# Reshaping a minibinder against a restriction endonuclease

A tyrosine sits amid a largely helical patch on a restriction endonuclease from Paenisporosarcina antarctica, offering a ring to lean against and a hydroxyl for hydrogen bonding. This patch is the target of a 66-residue minibinder with two helices. All structures and outcomes here are computed, not measured, and may be mistaken.

Target sequence: MSGIEFEYYLKEFFQKRDYMVELTALSGDQGVDLILIKHNRRIAVQVKRYSQDSKLGNKAIQEVYTGMPYYDCTEAYVITTTEFTNQAVTLASKVGVKLIGRNKLQLLVSTGEIRELDLHL

Starting binder: DEDDEEELIEFAFNLNRLFREFLRRRREGGRDSERDARHARNLRQGARLLIEFLLEQEELEEEEED

Computed backbone of the complex, before any changes:
């Protein structure tokens, strides 16, 4: 499954759960792949399907955070099929970026339950 | 470590550059002026939090290297 196919899968996943979902023009524009919209919240999402590294580092956090104002978003997530480095987790917590790694993503997809995963989506 | 610190310093520079860009957009006026002001404030706060994070990491490293 390509990264573009993964983005469309996530788009349909959230649309079925009452989110308006926008794909950015060409994947990864300004560090944001999807915009989730519900209850006047605009949420920037960067999606990483595969990484040559086993874990995502600080750069993913920087990319989605700096992309937020270009899409008028006030919240940001990184969703990945892999894991985050410990420093990336700490950085994300400090600046307020939410993270969905491999385990949370598998649980999200298998259950379809956003609220049980303590996600603020 | 030096590579992680360099990444965070670059991040701080990028936030400050974006902060100045959104201040410039607000000064130019228009119907999006309040939105641009909000983003400028958020970018400034993000830069402050990042600098705090950098200082905290340096203090922890000094304490652990005794």
């Amino acid at each position: 499954m390509s990264g573009i196919e993964f983005e469309y899968y996530l788009k349909e996943f959230f649309q079925k759960r009452d989110y308006m979902v926008e794909l950015t023009a060409l994947s990864g524009d300004q560090g944001v792949d999807l915009i989730l919209i519900k209850h006047n919240r605009r949420i920037a999402v960067q999606v990483k399907r595969y990484s040559q590294d086993s874990k995502l580092g600080n750069k993913a956090i920087q990319e989605v955070y700096t992309g937020m104002p270009y899409y008028d978003c006030t919240e940001a997530y990184v969703i990945t099929t892999t894991e985050f480095t410990n420093q990336a987790v700490t950085l994300a917590s400090k600046v307020g970026v939410k993270l969905i790694g491999r385990n949370k993503l598998q649980l999200l997809v298998s259950t379809g339950e956003i609220r049980e995963l303590d996600l603020h989506l | 470590d030096e590579d992680d610190e360099e990444e965070l310093i670059e991040f701080a520079f990028n936030l400050n550059r974006l902060f100045r860009e959104f201040l410039r957009r607000r000064r130019e006026g228009g119907r999006d002026s309040e939105r641009d002001a909000r983003h400028a404030r958020n970018l400034r706060q993000g830069a402050r939090l990042l600098i705090e994070f950098l200082l905290e990491q340096e203090e922890l490293e000094e304490e652990e290297e005794d």

The tyrosine is target Y65. The binder's first helix covers it with F11 and L15, while L8 meets target L91 and F22 meets target P69. The second helix forms salt bridges from R38 to target D72 and from E52 and E56 to target K94. Each trial makes changes to the incumbent, the best design so far.

## Trial 1: E7G, R38H and L49P

For this variant, binding to the target probably deteriorates sharply. In the incumbent, E7 grazes target N58, R38 pairs with target D72 and L49 rests on target K94. The variant yields no reliable bound structure. Glycine and proline both tend to destabilize helices, so the damage may lie in the fold.

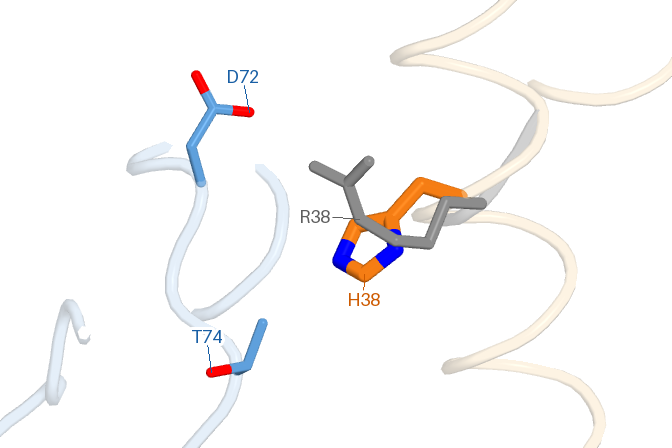
R38H near target D72 and T74, with the old side chain gray, the new one orange and target residues blue. These views use one predicted model apiece and draw its polar contacts as dashes; the description keeps to bonds found in a majority of the models.

## Trial 2: E7D and L49E

In this model, these changes appear to leave the binder worse at binding the target. E7D shortens an acid near target N58, and L49E puts a charge where leucine lay against target K94. An acid beside a lysine looks attractive, but the variant cannot be placed reliably, so the contacts offer no explanation.

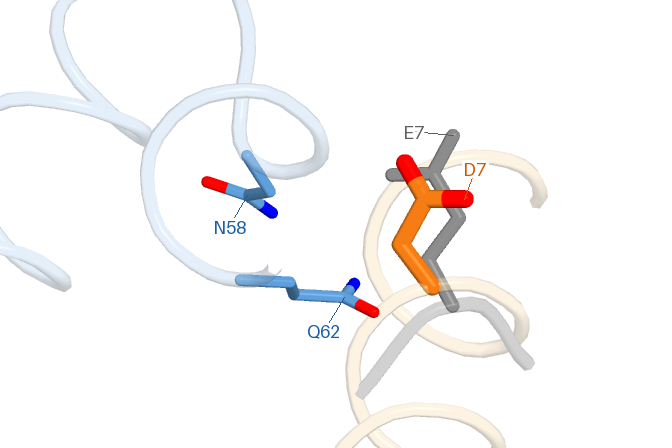
E7D beside target N58 and Q62.

## Trial 3: E52D and E56I

Together, E52D and E56I seem to diminish predicted affinity greatly. Both glutamates reach from the second helix to form salt bridges with target K94. Aspartate keeps the charge with less reach, and isoleucine has no charge. No dependable complex emerges, plausibly because the hold on that lysine is weakened.

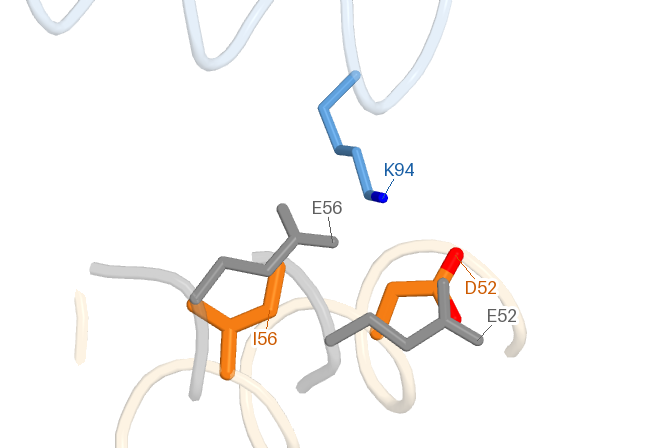
E56I and E52D near target K94, with the variant laid onto the earlier design's pose.

## Trial 4: E7A, L18V and F53Y

This variant is predicted to associate far less readily than the incumbent. Beforehand, E7 skims target N58, L18 lies against target T66 and Y70, and F53 covers target T90 and L91. Valine shortens one nonpolar contact and tyrosine brings a hydroxyl to another. Either could hurt, but the new arrangement is too uncertain to tell.

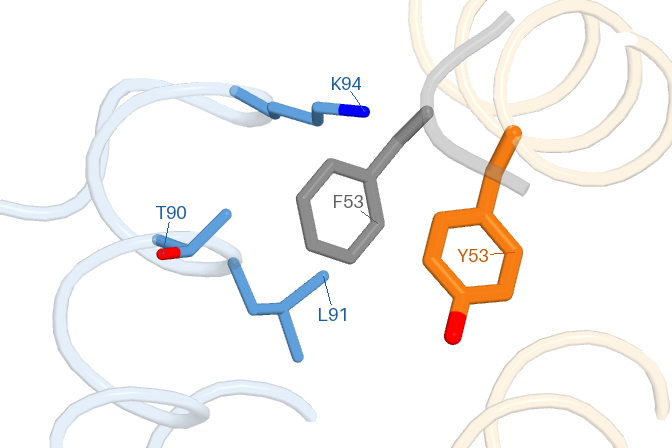
F53Y beside target T90, L91 and K94.

## Trial 5: F22L and F53A

In the prediction, this variant behaves as a badly compromised binder. It gives up the F22 ring on target P69 and the F53 ring on target T90 and L91, and finds no convincing placement. Shrinking nonpolar side chains toward both ends of the interface probably sacrifices too much buried surface.

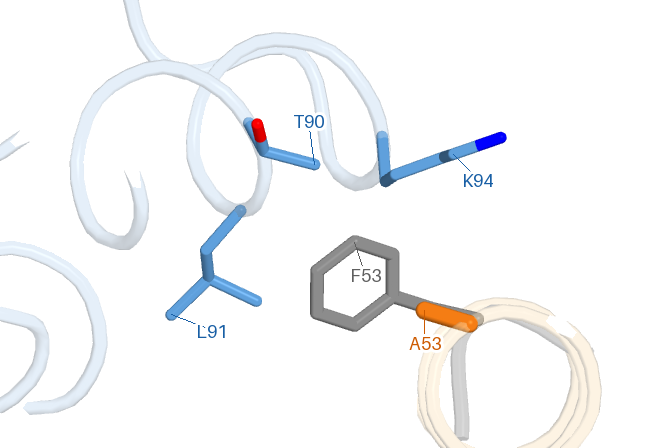
F53A beside target T90, L91 and K94.

## Trial 6: N42H, Q45R and L50V

Per the model, binding after these changes moves upward. N42, in the second helix, only brushes target Y65, whereas H42 lies against target Y65 and M68 and hydrogen bonds to the tyrosine, including its backbone. A polar ring seems well suited to doing both jobs.

Position 45 makes no lasting contact either way, and position 50 shifts a light touch from target L91 to V95. Binder L49 also gains target V95, and F53 gains target Q87. Histidine is a tempting explanation but is not tested alone. All three changes carry forward.

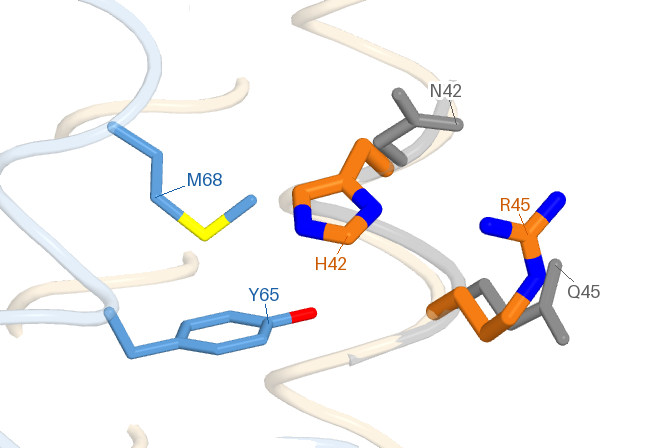
N42H and Q45R, with target Y65 and M68.

## Trial 7: E5I and E7N

For this variant, predicted binding persists about unchanged. Position 5 has no stable target partner as either residue. E7 grazes target N58 and Q62, and N7 grazes only Q62. Little changes at this edge of the first helix, and the incumbent stays.

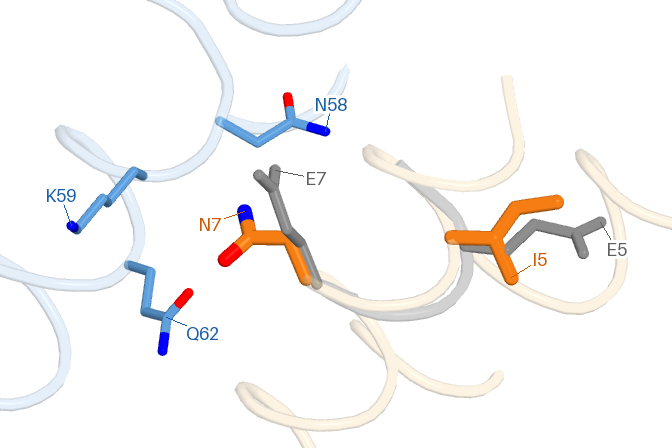
E7N and E5I, with target N58, K59 and Q62.

## Trial 8: H39Y and L43E

In this model, the pair appears to leave the binder much worse at binding. H39 touches target P69 and hydrogen bonds to target D72, while L43 also rests on the proline. The variant has no trustworthy bound structure. A carboxylate against the nonpolar proline ring is probably costly, and the larger tyrosine may crowd the site.

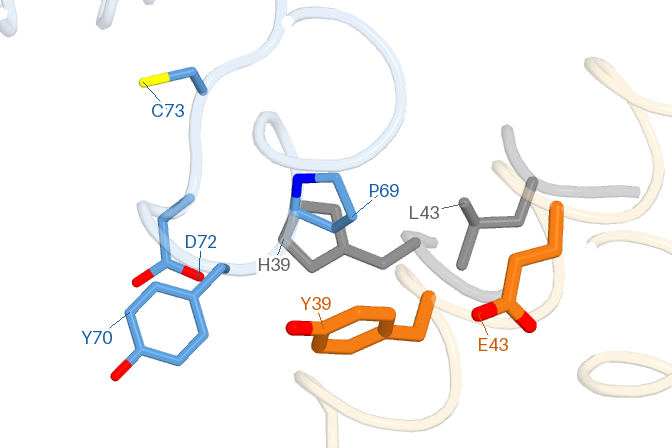
H39Y and L43E near target P69, Y70, D72 and C73.

## Trial 9: E7T and F11M

These changes seem to diminish modelled affinity. Like the glutamate before it, T7 only skims the target. F11 spans target Q62, Y65 and T66, but M11 keeps just Q62, adding a backbone hydrogen bond. A flexible chain may be a poor substitute for a broad ring here.

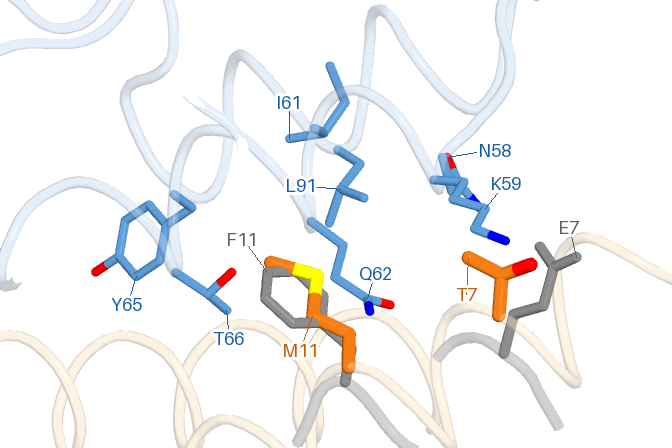
F11M and E7T, with target residues including N58, Q62, Y65 and T66.

## Trial 10: N14Q, H39N and F53L

This variant is expected to associate more readily than the incumbent. N14 barely reaches target Q62, whereas the longer Q14 settles against target T66. N39 keeps target P69 but lets go of D72, and L53 keeps target T90 and L91 but leaves Q87.

The source of the gain is not isolated, but neither the H39 hydrogen bond nor a ring at 53 appears essential. All three changes join the incumbent.

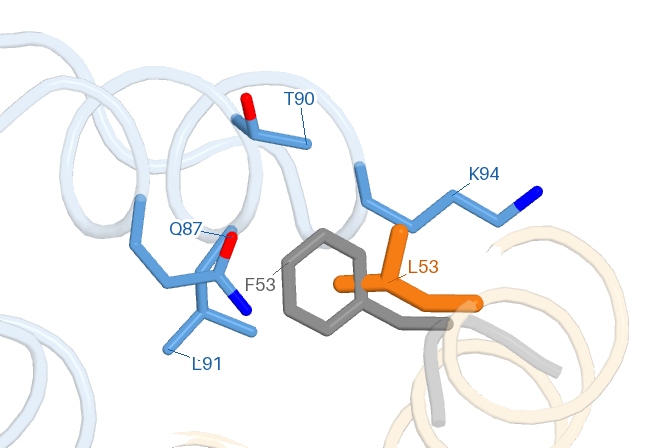
F53L beside target Q87, T90, L91 and K94.

## Trial 11: L8P and F22H

As modelled, this variant behaves as a weaker binder. P8 trades leucine's hold on target L91 for glancing contacts, and H22 loses the phenylalanine's contact with target P69. Binder D4, F11 and L18 lose contacts too, suggesting that the first helix shifts, perhaps distorted by proline.

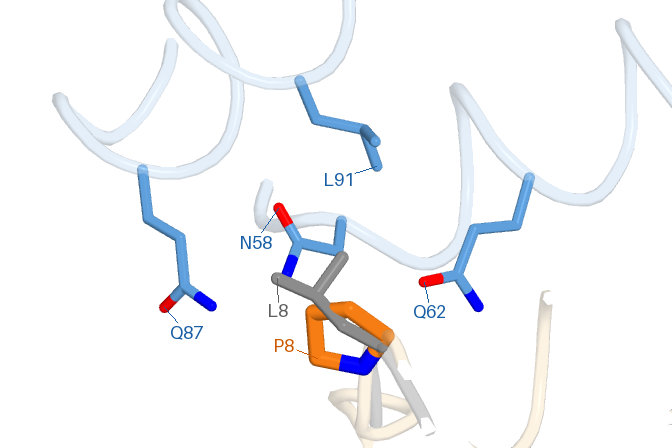
L8P among target N58, Q62, Q87 and L91.

## Trial 12: D4F, L8Q and Q14N

Per the model, binding moves downward from the incumbent. F4 keeps the loop's contact with target Q87 and adds N58. Q8 stays on target L91 and hydrogen bonds to Q62, while N14 loses target T66. The added contacts apparently do not repay the shorter reach at 14 or the polarity at 8.

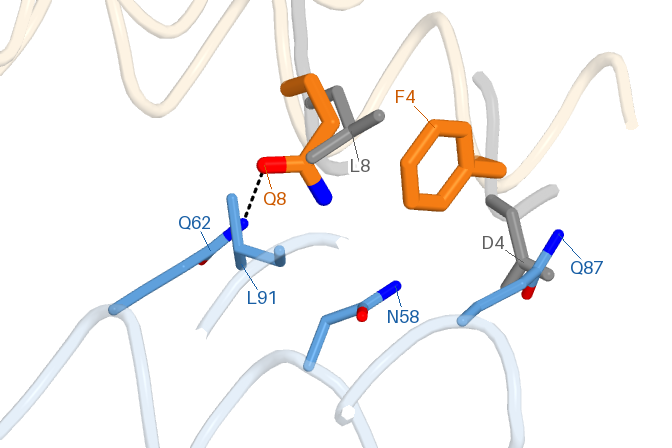
L8Q and D4F near target N58, Q62, Q87 and L91.

## Trial 13: E7N and L49D

For this variant, computed binding improves. N7 still sits lightly by target N58 and Q62. D49 loses target V95 but stays against K94, where its charge may help. Elsewhere, binder E2 gains backbone hydrogen bonds with target G57 and N58, while D4 leaves target Q87 and H42 loses target P69 and its bond to the Y65 backbone.

E7N was part of a neutral pair in trial 7, but on a different incumbent, so the credit remains unassigned. Both changes carry forward.

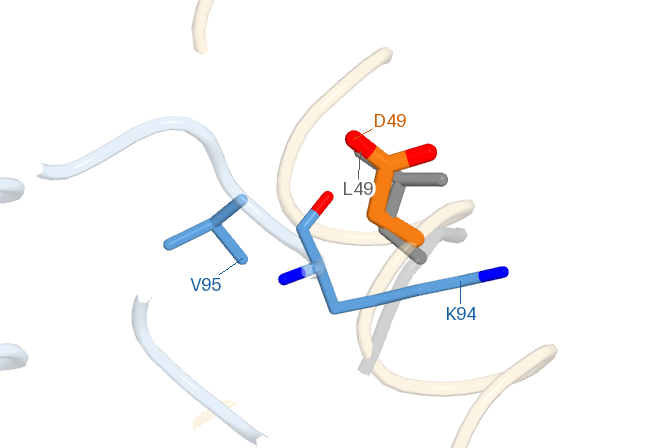
L49D beside target K94 and V95.

## Trial 14: R38Y and L55Y

In this model, the two tyrosines appear to leave the binder better at binding. Position 38 exchanges a salt bridge with target D72 for packing against target T74, while position 55 remains without a steady partner. Exposed salt bridges compete with water, so a ring on threonine may be worth more, though Y55 could act indirectly. Both are kept.

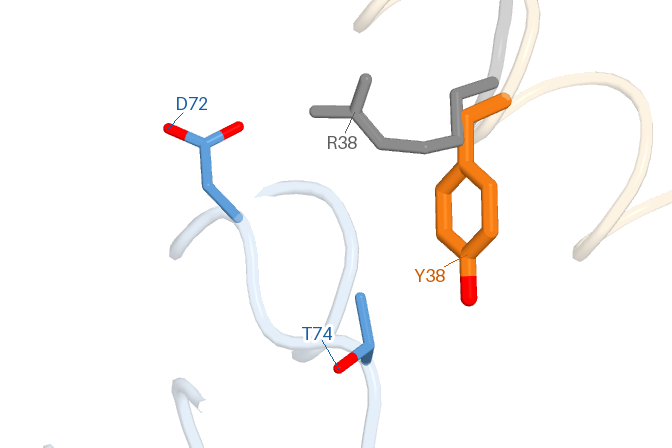
R38Y beside target D72 and T74.

## Trial 15: N7E, Q14S and E56N

These changes seem to diminish predicted affinity severely. In the current incumbent, N7 hydrogen bonds to target Q62, Q14 rests on target T66 and E56 pairs with target K94. The replacements preserve none of these interactions. Binder E2 also releases target G57 and N58, and the return of D4 to target Q87 apparently cannot compensate.

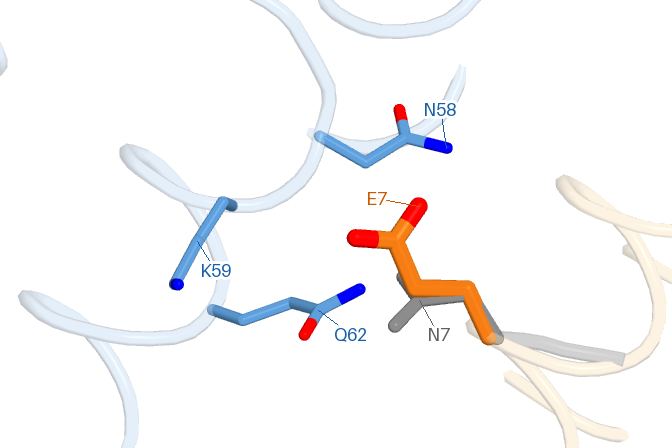
N7E near target N58, K59 and Q62.

## Trial 16: R31G, L60E and E61A

This variant is predicted to associate about as readily as the incumbent. Position 31 lies in the connecting loop and positions 60 and 61 late in the second helix. None engages the target before or after, which probably explains the tolerance despite small contact shifts at binder H42 and L53. The changes are not kept.

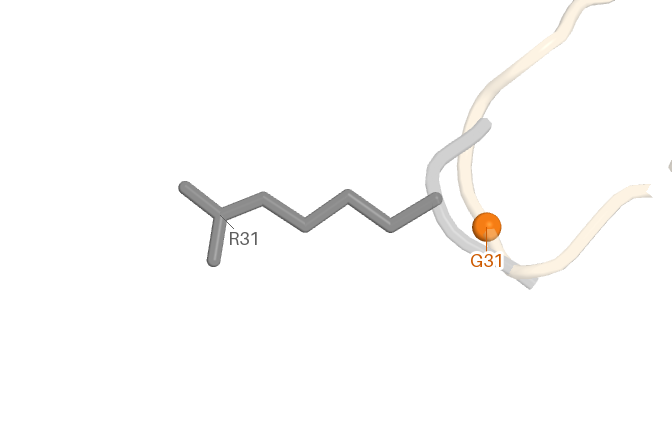
R31G, with the old binder laid onto the new pose and no target residue close enough to draw.

## Trial 17: L8N and D66Q

In the prediction, this variant behaves as a poorer binder. N8 hydrogen bonds to target Q62 instead of covering L91, and the binder's last residue stays free. Binder D4 and F11 gain contacts, but E2 loses target G57 and N58. Once more, a variant lacking leucine at 8 falls behind, suggesting that target L91 prefers a nonpolar, helix-friendly partner.

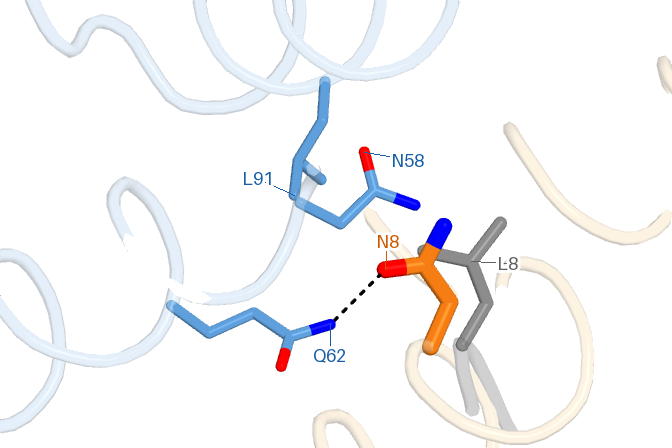
L8N near target N58, Q62 and L91.

## Trial 18: E6L, E28D and Y38R

Per the model, binding after these changes declines. R38 recovers the salt bridge to target D72 at the expense of T74. Position 6 gains a backbone hydrogen bond with target Q62, and position 28 remains unengaged. Binder E5 moves onto target N58 and K59 as E2 loses its hold. The result fits a preference for Y38, although the rearranged N-terminus may also matter.

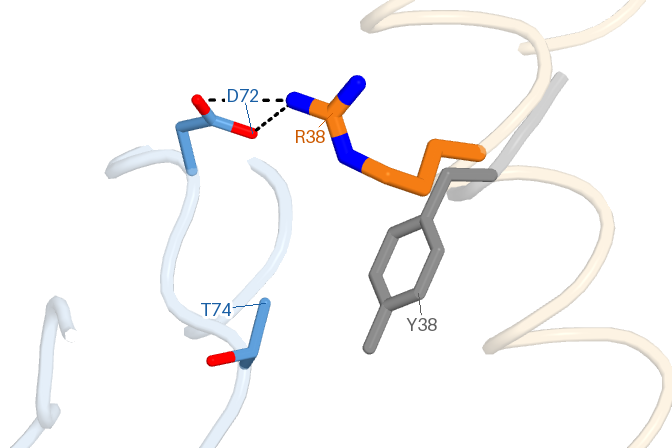
Y38R beside target D72 and T74.

## Trial 19: D3Q, L15M and Y38P

For this variant, binding is expected to deteriorate greatly. In the incumbent, D3 hydrogen bonds to target T85 and the N58 backbone, L15 leans on target Y65, and Y38 meets target T74. No credible complex is found afterwards. Proline may disrupt the second helix, but any of these changes could contribute.

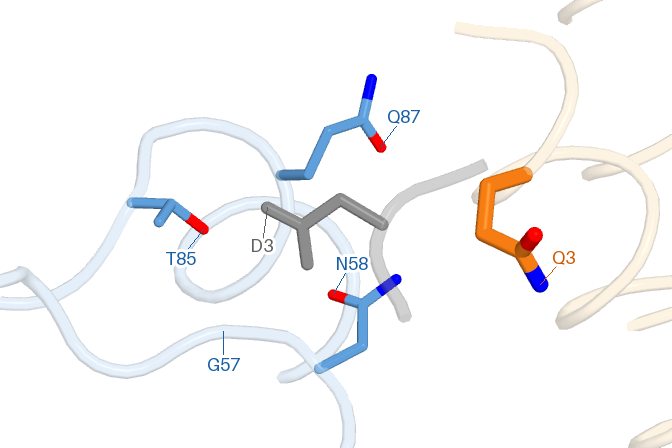
D3Q near target G57, N58, T85 and Q87, with the variant laid onto the earlier design's pose.

## The resulting design

The best design comes from trial 14 and is predicted to bind far better than the start. It carries E7N, N14Q, R38Y, H39N, N42H, Q45R, L49D, L50V, F53L and L55Y.

Final binder: DEDDEENLIEFAFQLNRLFREFLRRRREGGRDSERDAYNARHLRRGARDVIELLYEQEELEEEEED

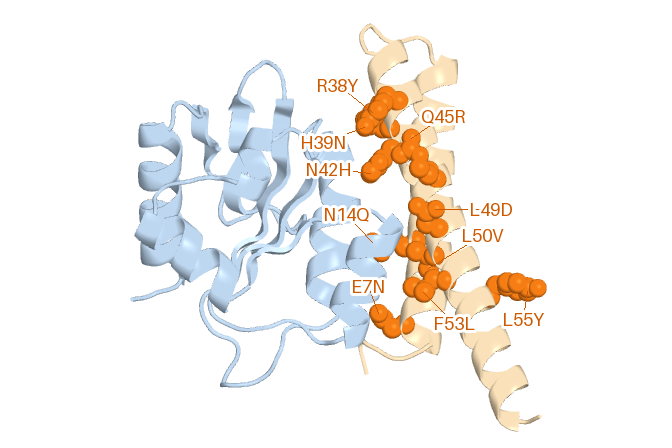
The final complex, with the target pale blue, the binder pale orange and side chains that differ from the start as orange spheres.

## What this target wants

Because changes come in groups, preferences at single positions are inferences. The predictions favor surrounding target Y65 with binder F11, L15 and a hydrogen-bonding ring, H42. They favor nonpolar cover on either side: binder L8 and L53 on target L91, and binder F22 and L43 on target P69. Binder Q14 and L18 supply the reach to target T66, and Y38 offers a ring to target T74.

At the edges, the predictions favor acids around target K94, especially the long side chains of binder E52 and E56. They also favor hydrogen bonds from binder E2 and D3 to the target backbone around N58, and from the small amide N7 to target Q62.

They disfavor proline in either helix, polar replacements for binder L8, charge at 43, short side chains at 14, alanine at 53 and loss of the acid at 56. A new hydrogen bond or salt bridge seems a poor trade when it costs existing packing.